# Editing an antibody against a YacL family protein

The target is a YacL family protein from *Pasteurella skyensis*, possibly a single domain of it.

Target sequence: MEYQFTRTALGMIAKCSMEHEAFAYWINNELEGTSDLTLILNKVAECKKVYPSPFEWSLKGKEYSLYIENDEVTVKANNLAATNIEKEQLEEGFDFYTQESFAICGIDDFEQFLLAYQSF

Starting antibody Fv, with heavy (H:) and light (L:) chains each numbered sequentially: VH: EVQLVESGGDLVKPGGSLKLSCAASRFILRIYQMSWVRQTPDKRLEWVATITIRGSSTYYPDSVKGRFTISRDNAKNTLYLQMSSLRSEDTAMYYCARDEFFLMDYWGQGTSVTVSS VL: DVVMTQTPLSLPVSLGDQASISCRSSQSLLNYNGENLLHWYLQKPGQSPKVLMYKASNRFSGVSDRFSGSGSGTDFTLKISRVEAEDLGVYFCSQYYTYPVTFGAGTKLELK

Predicted complex (target, then binder):
């Protein structure tokens, strides 16, 4: 997972590589303050502590939601949790639109992303 | 509606190999964990394998570990189970299942494997 | 490995009866999120298993409110308030609290 941070007059902006763009959209728009970041980092640590046992946790946002499932972390746009018709369209529409609406990485890469965001 | 169709079941001799396939339709396999579960002739259910969304981890019970390999081809929307060193106790109906947050919420029709001399 | 014990193994009923099926695990299924990783499946004759209840008490989409699940930790119960013909089949409980995932032996709900 590749990422870059930029500090602007309006605050910090993250950009991620093509396959991970949804992580940038999520962290830019859904992460509200230090308390959310601390909560998420604690859950990452908890997940790594119980590995290889099953672990699940989620954090719903307004437009994007974060999911931890075992040793993988997913961001999904909330409109992807729609009807069977939209699920069928997801099978066909896995081009650029899906990359903006869905991203996944390993738990270690996600932790490094959050720590880098925190220290920037 | 979510649909899973298994194939590749056959009659094989002990020590043989098979590769099972599970074709998914009406959902995108690459955003879910996937599992294999088998039903033995006595109708008991036994979990056989799980693969994470990206394949970061795979999980097996001791009864098949080292002999079975779960894999996925997300571009083909297909799940696989490579079975080797087959034994008579591997005789079962093999189901693939979608595994969403540790719930096997949709199961296929099954494919039959018989291991007999 | 977590052993799942179902009772009874066979449950003869008349249509309209209330039915109750027990599932007991050899260890607690309550995770660090306060959720019981215990699920119920129904396998109707000639079909593959289908999810009925998840995390002990939650009905899966499309499941009748005649079904209810209760219990926590090691002791769980599935109840059917009024048995209908479409409810007949084999009920399995399963734990997904830890690997390996394990199932109960099944309870066959059948007409008297």
């Amino acid at each position: 997972m590749e990422y870059q941070f930029t500090r602007t007059a309006l605050g910090m902006i993250a950009k991620c590589s093509m396959e991970h763009e949804a992580f940038a959209y999520w962290i830019n728009n859904e992460l509200e303050g230090t308390s959310d970041l601390t909560l998420i980092l604690n859950k990452v640590a908890e997940c790594k502590k119980v590995y290889p046992s099953p672990f699940e946790w989620s954090l719903k946002g307004k437009e994007y939601s974060l999911y931890i499932e075992n040793d993988e972390v997913t961001v999904k746009a909330n409109n992807l949790a729609a009807t069977n018709i939209e699920k069928e369209q997801l099978e066909e529409g896995f081009d650029f639109y899906t990359q903006e609406s869905f991203a996944i990485c390993g738990i270690d890469d996600f932790e490094q992303f959050l720590l880098a965001y925190q220290s920037f | 509606e979510v649909q899973l169709v298994e194939s590749g079941g056959d009659l094989v001799k002990p020590g043989g190999s098979l590769k099972l396939s599970c074709a998914a339709s009406r959902f995108i396999l690459r955003i879910y964990q996937m599992s294999w579960v088998r039903q033995t002739p006595d109708k008991r259910l036994e979990w056989v394998a799980t693969i994470t969304i990206r394949g970061s981890s795979t999980y097996y019970p001791d009864s098949v570990k080292g002999r079975f390999t779960i894999s996925r081809d997300n571009a083909k929307n297909t799940l696989y189970l490579q079975m080797s060193s087959l034994r008579s106790e591997d005789t079962a109906m093999y189901y693939c299942a979608r595994d969403e947050f540790f719930l096997m919420d949709y199961w296929g029709q099954g494919t039959s494997v018989t291991v007999s001399s | 490995d977590v052993v799942m014990t179902q009772t009874p193994l066979s449950l003869p009923v008349s249509l309209g009866d209330q039915a109750s099926i027990s599932c007991r695990s050899s260890q607690s299924l309550l995770n660090y999120n306060g959720e019981n990783l215990l699920h119920w499946y129904l396998q109707k004759p000639g079909q593959s298993p289908k999810v009925l209840m998840y995390k002990a008490s939650n009905r899966f989409s499309g499941v009748s409110d005649r079904f209810s699940g209760s219990g926590s930790g090691t002791d769980f119960t599935l109840k059917i308030s009024r048995v209908e013909a479409e409810d007949l089949g084999v009920y399995f409980c399963s734990q997904y609290y830890t690997y390996p995932v394990t199932f109960g032996a099944g309870t066959k709900l059948e007409l008297k």

Every structure and outcome here is a computer prediction, and none has been measured.

## 1. Mutant H:Y32F

We begin in CDR-H1, where H:Y32 has no lasting contact with the target. Removing its hydroxyl is predicted to be harmless. The phenylalanine finds no partner either, so there is probably little at stake, and the starting design remains the running best.

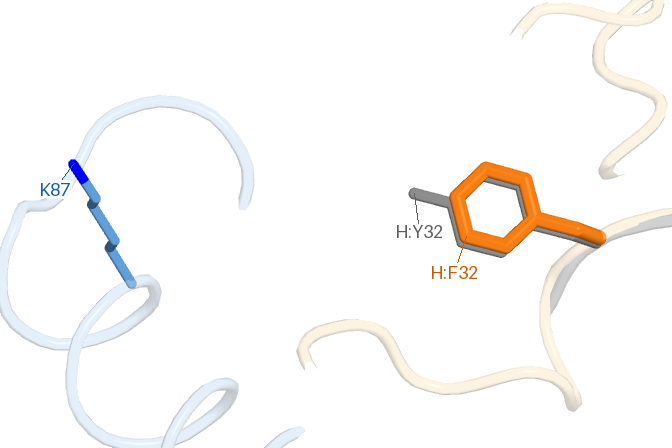
H:Y32F is shown with target K87, with the old side chain gray, the new one orange and target residues blue. Here and below, any dashes link polar atoms that lie close in one sampled model; the text follows the consensus of the predictions, so the two can differ.

## 2. Mutant H:F101R

Now to CDR-H3. H:F101 lies against target E56, Y67 and E69, and its backbone hydrogen-bonds to E69. (Residues without a prefix are always the target's.)

Arginine is predicted to be advantageous, and this mutant becomes the running best. It keeps those contacts while adding a salt bridge to E56 and a hydrogen bond to S58. The likely reason is that its long stem covers the same strands as the ring did, while its positive tip suits their acidic surface.

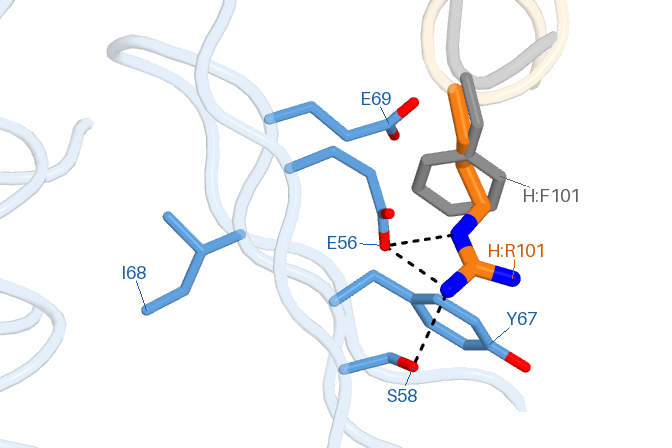
H:F101R is shown with target E56, S58, Y67 and E69.

## 3. Mutant H:I53G

In CDR-H2, H:I53 rests its side chain on I104 and makes a backbone hydrogen bond to E72.

The glycine mutant is a far poorer predicted binder, and we leave it behind. The backbone bond survives, but the contact with I104 goes, as does the salt bridge from neighboring H:R54 to E72. Presumably the isoleucine both covers a hydrophobic spot and steadies the loop.

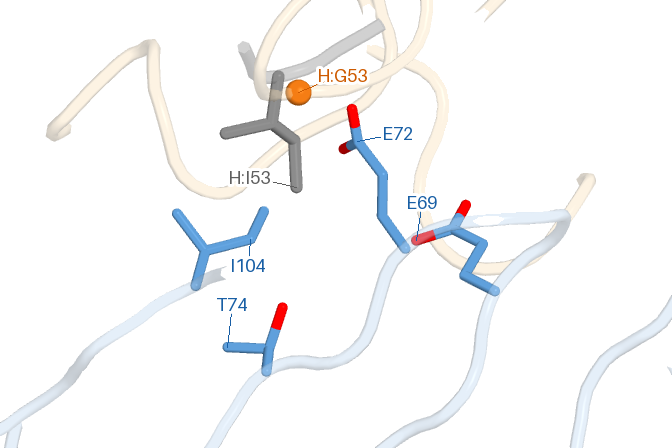
H:I53G is shown with target E69, E72, T74 and I104.

## 4. Mutant H:R101D

We return to H:R101, which spans E56, S58, Y67 and E69, and reverse its charge.

This is computed to be strongly unfavorable, so arginine stays. Aspartate loses the arginine's contacts and puts a negative charge near E56 and E69. Repulsion and short reach probably both contribute.

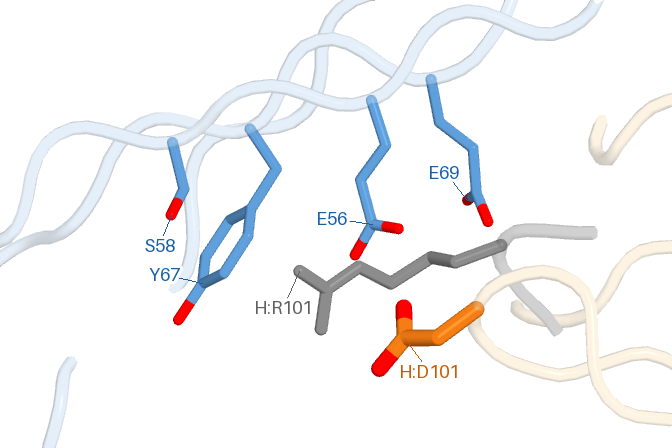
H:R101D is shown with target E56, S58, Y67 and E69.

## 5. Mutant H:I31D

Here aspartate replaces H:I31, a CDR-H1 residue that leans on the target's F102.

The edit is expected to hurt badly and is dropped. Aspartate still touches F102, but an aromatic ring offers little to repay a carboxylate for shedding its water. That is a plausible cost, and the H:R54 salt bridge to E72 disappears as well.

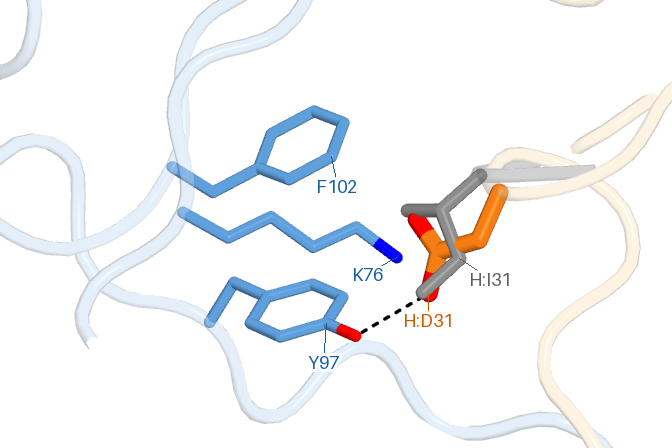
H:I31D is shown with target K76, Y97 and F102.

## 6. Mutant H:R26K + L:K55R + L:Y97F

These are all conservative swaps. H:R26 in CDR-H1 touches E91, L:K55 in CDR-L2 forms a salt bridge with E56, and L:Y97 in CDR-L3 grazes S53 and P54.

Together they are predicted to be very damaging, and none is kept. H:K26 loses hold of the target, L:R55 preserves the salt bridge, and L:F97 still brushes P54. Elsewhere, H:R101 slips off E69 and L:N33 loses a hydrogen bond to K43. These changes do not clearly explain so large a drop, and we cannot blame any single edit.

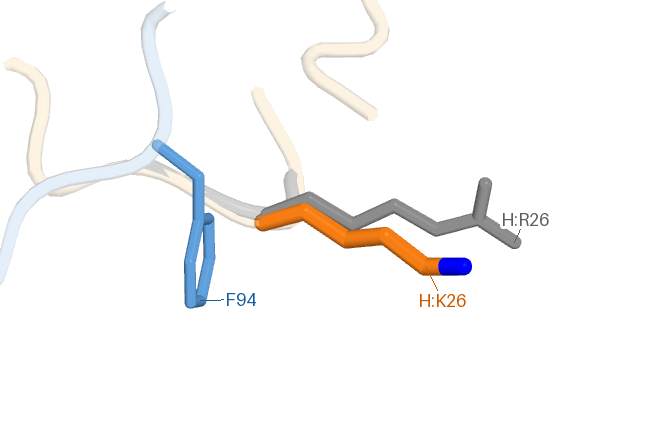
H:R26K is shown with target F94, with the old binder laid onto the new pose.

## 7. Mutant H:I53W + H:S57D + H:F102H

In CDR-H2, H:I53 contacts I104 and E72, and H:S57 hydrogen-bonds to Y51. In CDR-H3, H:F102 lies across P54, F55, E56, E69 and N70.

The combination is predicted to be severely harmful and is discarded. The antibody cannot be placed on the target with any certainty, so we have no new contacts to read. Tryptophan might crowd the site, aspartate might repel D71, or histidine might be too polar, but these are guesses.

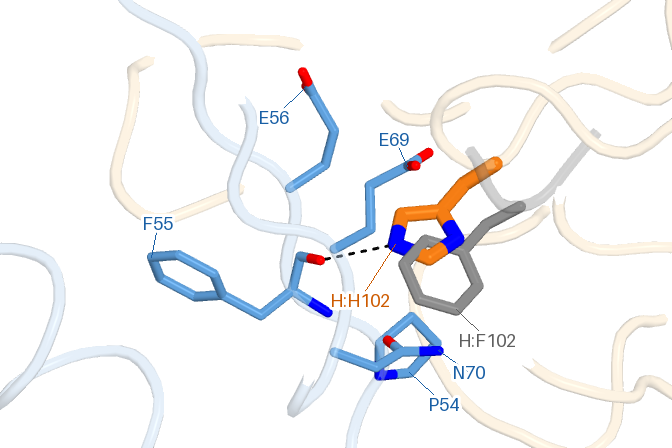
H:F102H is shown with target P54, F55, E56, E69 and N70.

## 8. Mutant H:R30F

Back in CDR-H1, H:R30 forms a salt bridge with D95.

Phenylalanine is predicted to be tolerated, with no clear gain, so the running best keeps arginine. The ring settles against F94 and T98, while H:I28 reaches I85 and the backbone of H:I31 bonds to K76. The new contacts seem roughly to pay for the lost salt bridge.

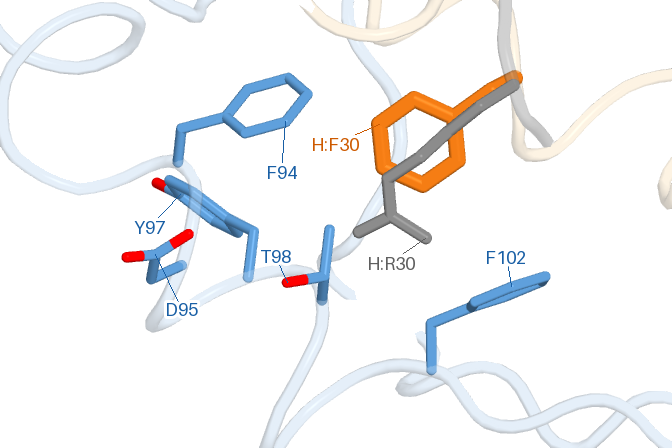
H:R30F is shown with target F94, D95, Y97, T98 and F102.

## 9. Mutant H:R101V

This time valine replaces H:R101, with its salt bridge to E56, its hydrogen bond to S58 and its contacts with Y67 and E69.

We get a much poorer predicted binder, and arginine again stays. Valine touches E56 and keeps the backbone bond to E69, but no longer reaches S58 or Y67. Since it is uncharged, repulsion cannot be the explanation, and the position appears to need length.

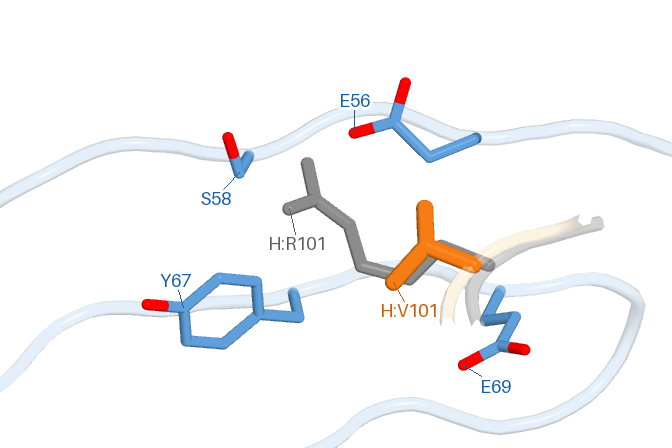
H:R101V is shown with target E56, S58, Y67 and E69.

## 10. Mutant H:F102L

Next door, the ring of H:F102 covers P54, F55 and E56 and extends to E69 and N70.

Leucine is expected to help, and it joins H:R101 in the running best. It holds on to P54, F55 and E56 but withdraws from E69 and N70, and H:Q33 regains a hydrogen bond to N70. Perhaps the smaller side chain covers the nonpolar patch without crowding its polar rim, though the contacts alone do not settle this.

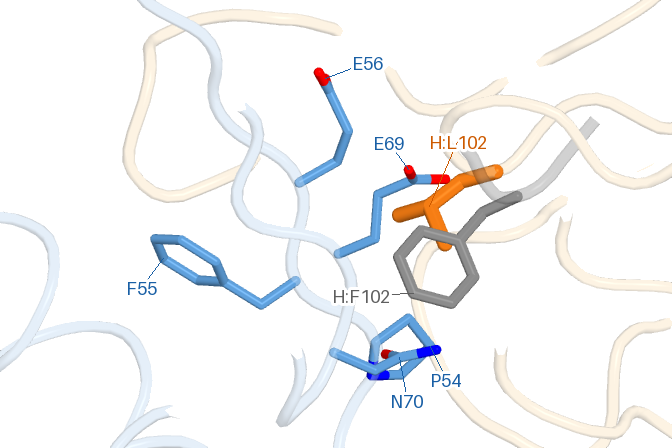
H:F102L is shown with target P54, F55, E56, E69 and N70.

## 11. Mutant H:I28L + H:R30F + H:T52N

In CDR-H1, H:I28 touches L90 and Y97, while H:R30 pairs with D95 and bonds to the backbone of Y97. In CDR-H2, H:T52 sits against E72 and hydrogen-bonds to it.

This mutant is a better predicted binder, and all three edits enter the running best. H:L28 adds I85 to its contacts, and H:F30 nestles against F94, T98 and F102. H:N52 hydrogen-bonds to both D71 and E72. Nearby, H:R54 recovers its salt bridge to E72, although H:S56 lets go of that residue.

Broader hydrophobic cover and a better match to the acidic turn could each matter. Remember that H:R30F alone was neutral in an earlier background, so the credit belongs to the set.

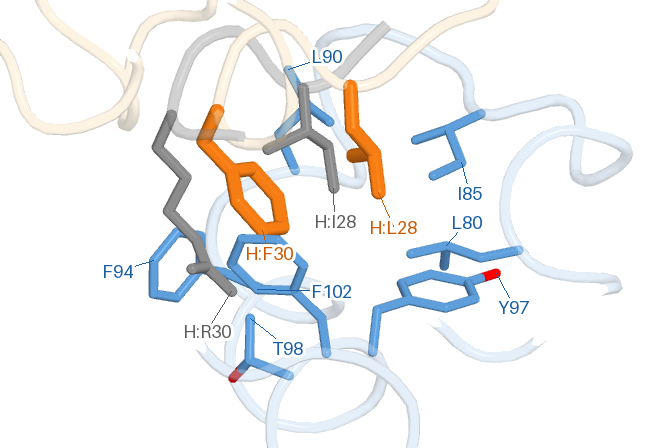
H:I28L and H:R30F are shown with target I85, L90, F94, Y97, T98 and F102.

## 12. Mutant H:F30M

Now methionine replaces the ring of H:F30, which meets F94, T98 and F102.

The edit is computed to be neutral, and phenylalanine stays. Methionine keeps only the contact with F94, which suggests that the others contribute little.

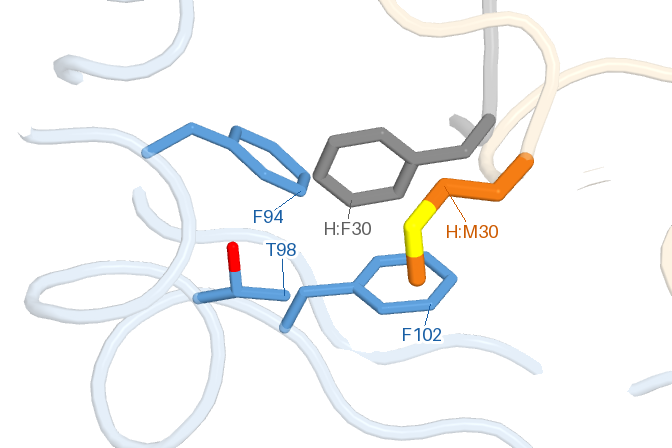
H:F30M is shown with target F94, T98 and F102.

## 13. Mutant H:F30L

We put leucine in place of the same H:F30, facing F94, T98 and F102.

This too is predicted to be harmless, leaving the running best unchanged. Leucine touches F94 and F102, while H:L28 loses I85. Considering arginine as well, this looks like a permissive position.

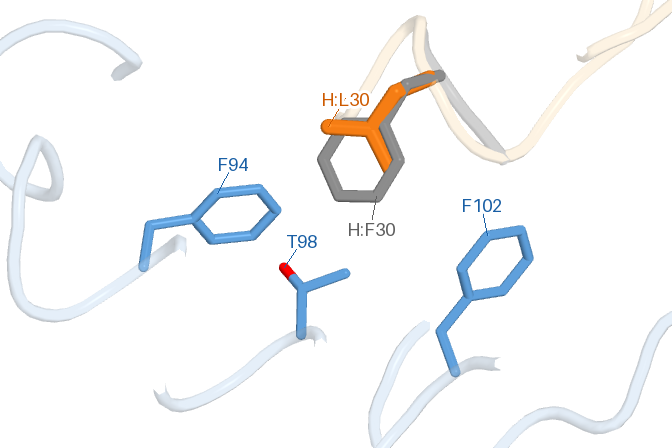
H:F30L is shown with target F94, T98 and F102.

## 14. Mutant H:N52I + H:R101L + L:Y32S

H:N52 hydrogen-bonds to D71 and E72, and H:R101 spans E56, S58, Y67 and E69. L:Y32, in CDR-L1, rests against E46.

The trio is predicted to be tolerated, but offers no advance and is not kept. H:I52 touches E72 without hydrogen bonding, while H:Q33 picks up bonds to E72 and the backbone of E69. L:S32 hydrogen-bonds to E46.

H:L101 gives up the salt bridge yet still reaches E56, S58, Y67 and E69, as valine could not. That supports the idea that reach matters here, although the other edits may be masking a loss.

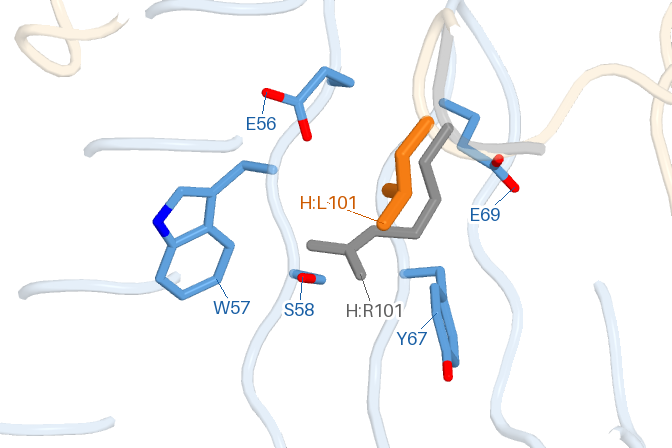
H:R101L is shown with target E56, S58, Y67 and E69.

## 15. Mutant L:Y99W

In CDR-L3, L:Y99 lies against P54 and hydrogen-bonds to N70.

Tryptophan is expected neither to help nor to hurt, so tyrosine stays. The larger ring covers S53 and P54 and bonds to the backbone of P52 instead of N70, apparently an even trade.

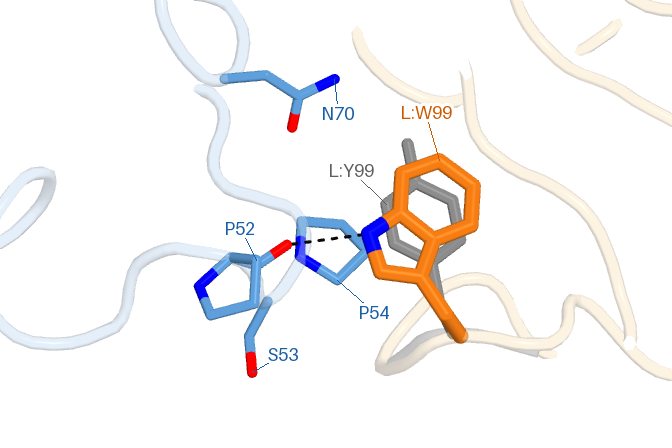
L:Y99W is shown with target P52, S53, P54 and N70.

## What the target wants

The best design overall is mutant 11, which carries H:I28L + H:R30F + H:T52N + H:F101R + H:F102L. It is a far better predicted binder than the start, and its interface is modelled with confidence.

Final sequence: VH: EVQLVESGGDLVKPGGSLKLSCAASRFLLFIYQMSWVRQTPDKRLEWVATINIRGSSTYYPDSVKGRFTISRDNAKNTLYLQMSSLRSEDTAMYYCARDERLLMDYWGQGTSVTVSS VL: DVVMTQTPLSLPVSLGDQASISCRSSQSLLNYNGENLLHWYLQKPGQSPKVLMYKASNRFSGVSDRFSGSGSGTDFTLKISRVEAEDLGVYFCSQYYTYPVTFGAGTKLELK

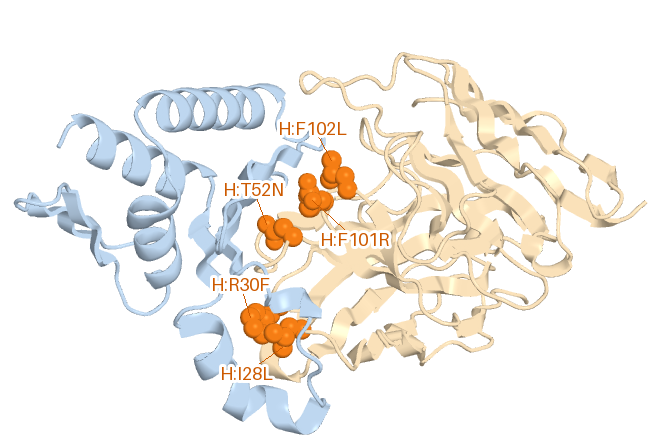
The final complex is shown with the target pale blue, the binder pale orange and the side chains that differ from the start as orange spheres.

On the acidic strands around E56 and E69, the predictions favor a side chain at H:101 long enough to reach Y67, with arginine the best single substitution tried. L:K55 supplies another positive charge for E56. Beside them, leucine is preferred to phenylalanine at H:102, over P54 and F55, and either tyrosine or tryptophan serves at L:99.

On the target's hydrophobic surface, the predictions favor isoleucine at H:31 against F102 and at H:53 against I104. H:L28 covers I85, L90 and Y97, while H:30 accepts several side chains. At D71 and E72, the best design uses hydrogen bonds from H:N52, H:S57 and the CDR-H2 backbone, plus a salt bridge from H:R54, though their separate worth is untested.

The predictions disfavor aspartate at H:31 or H:101, a short side chain at H:101, and stripping H:53 to glycine. They also advise against assuming that conservative swaps are safe in combination.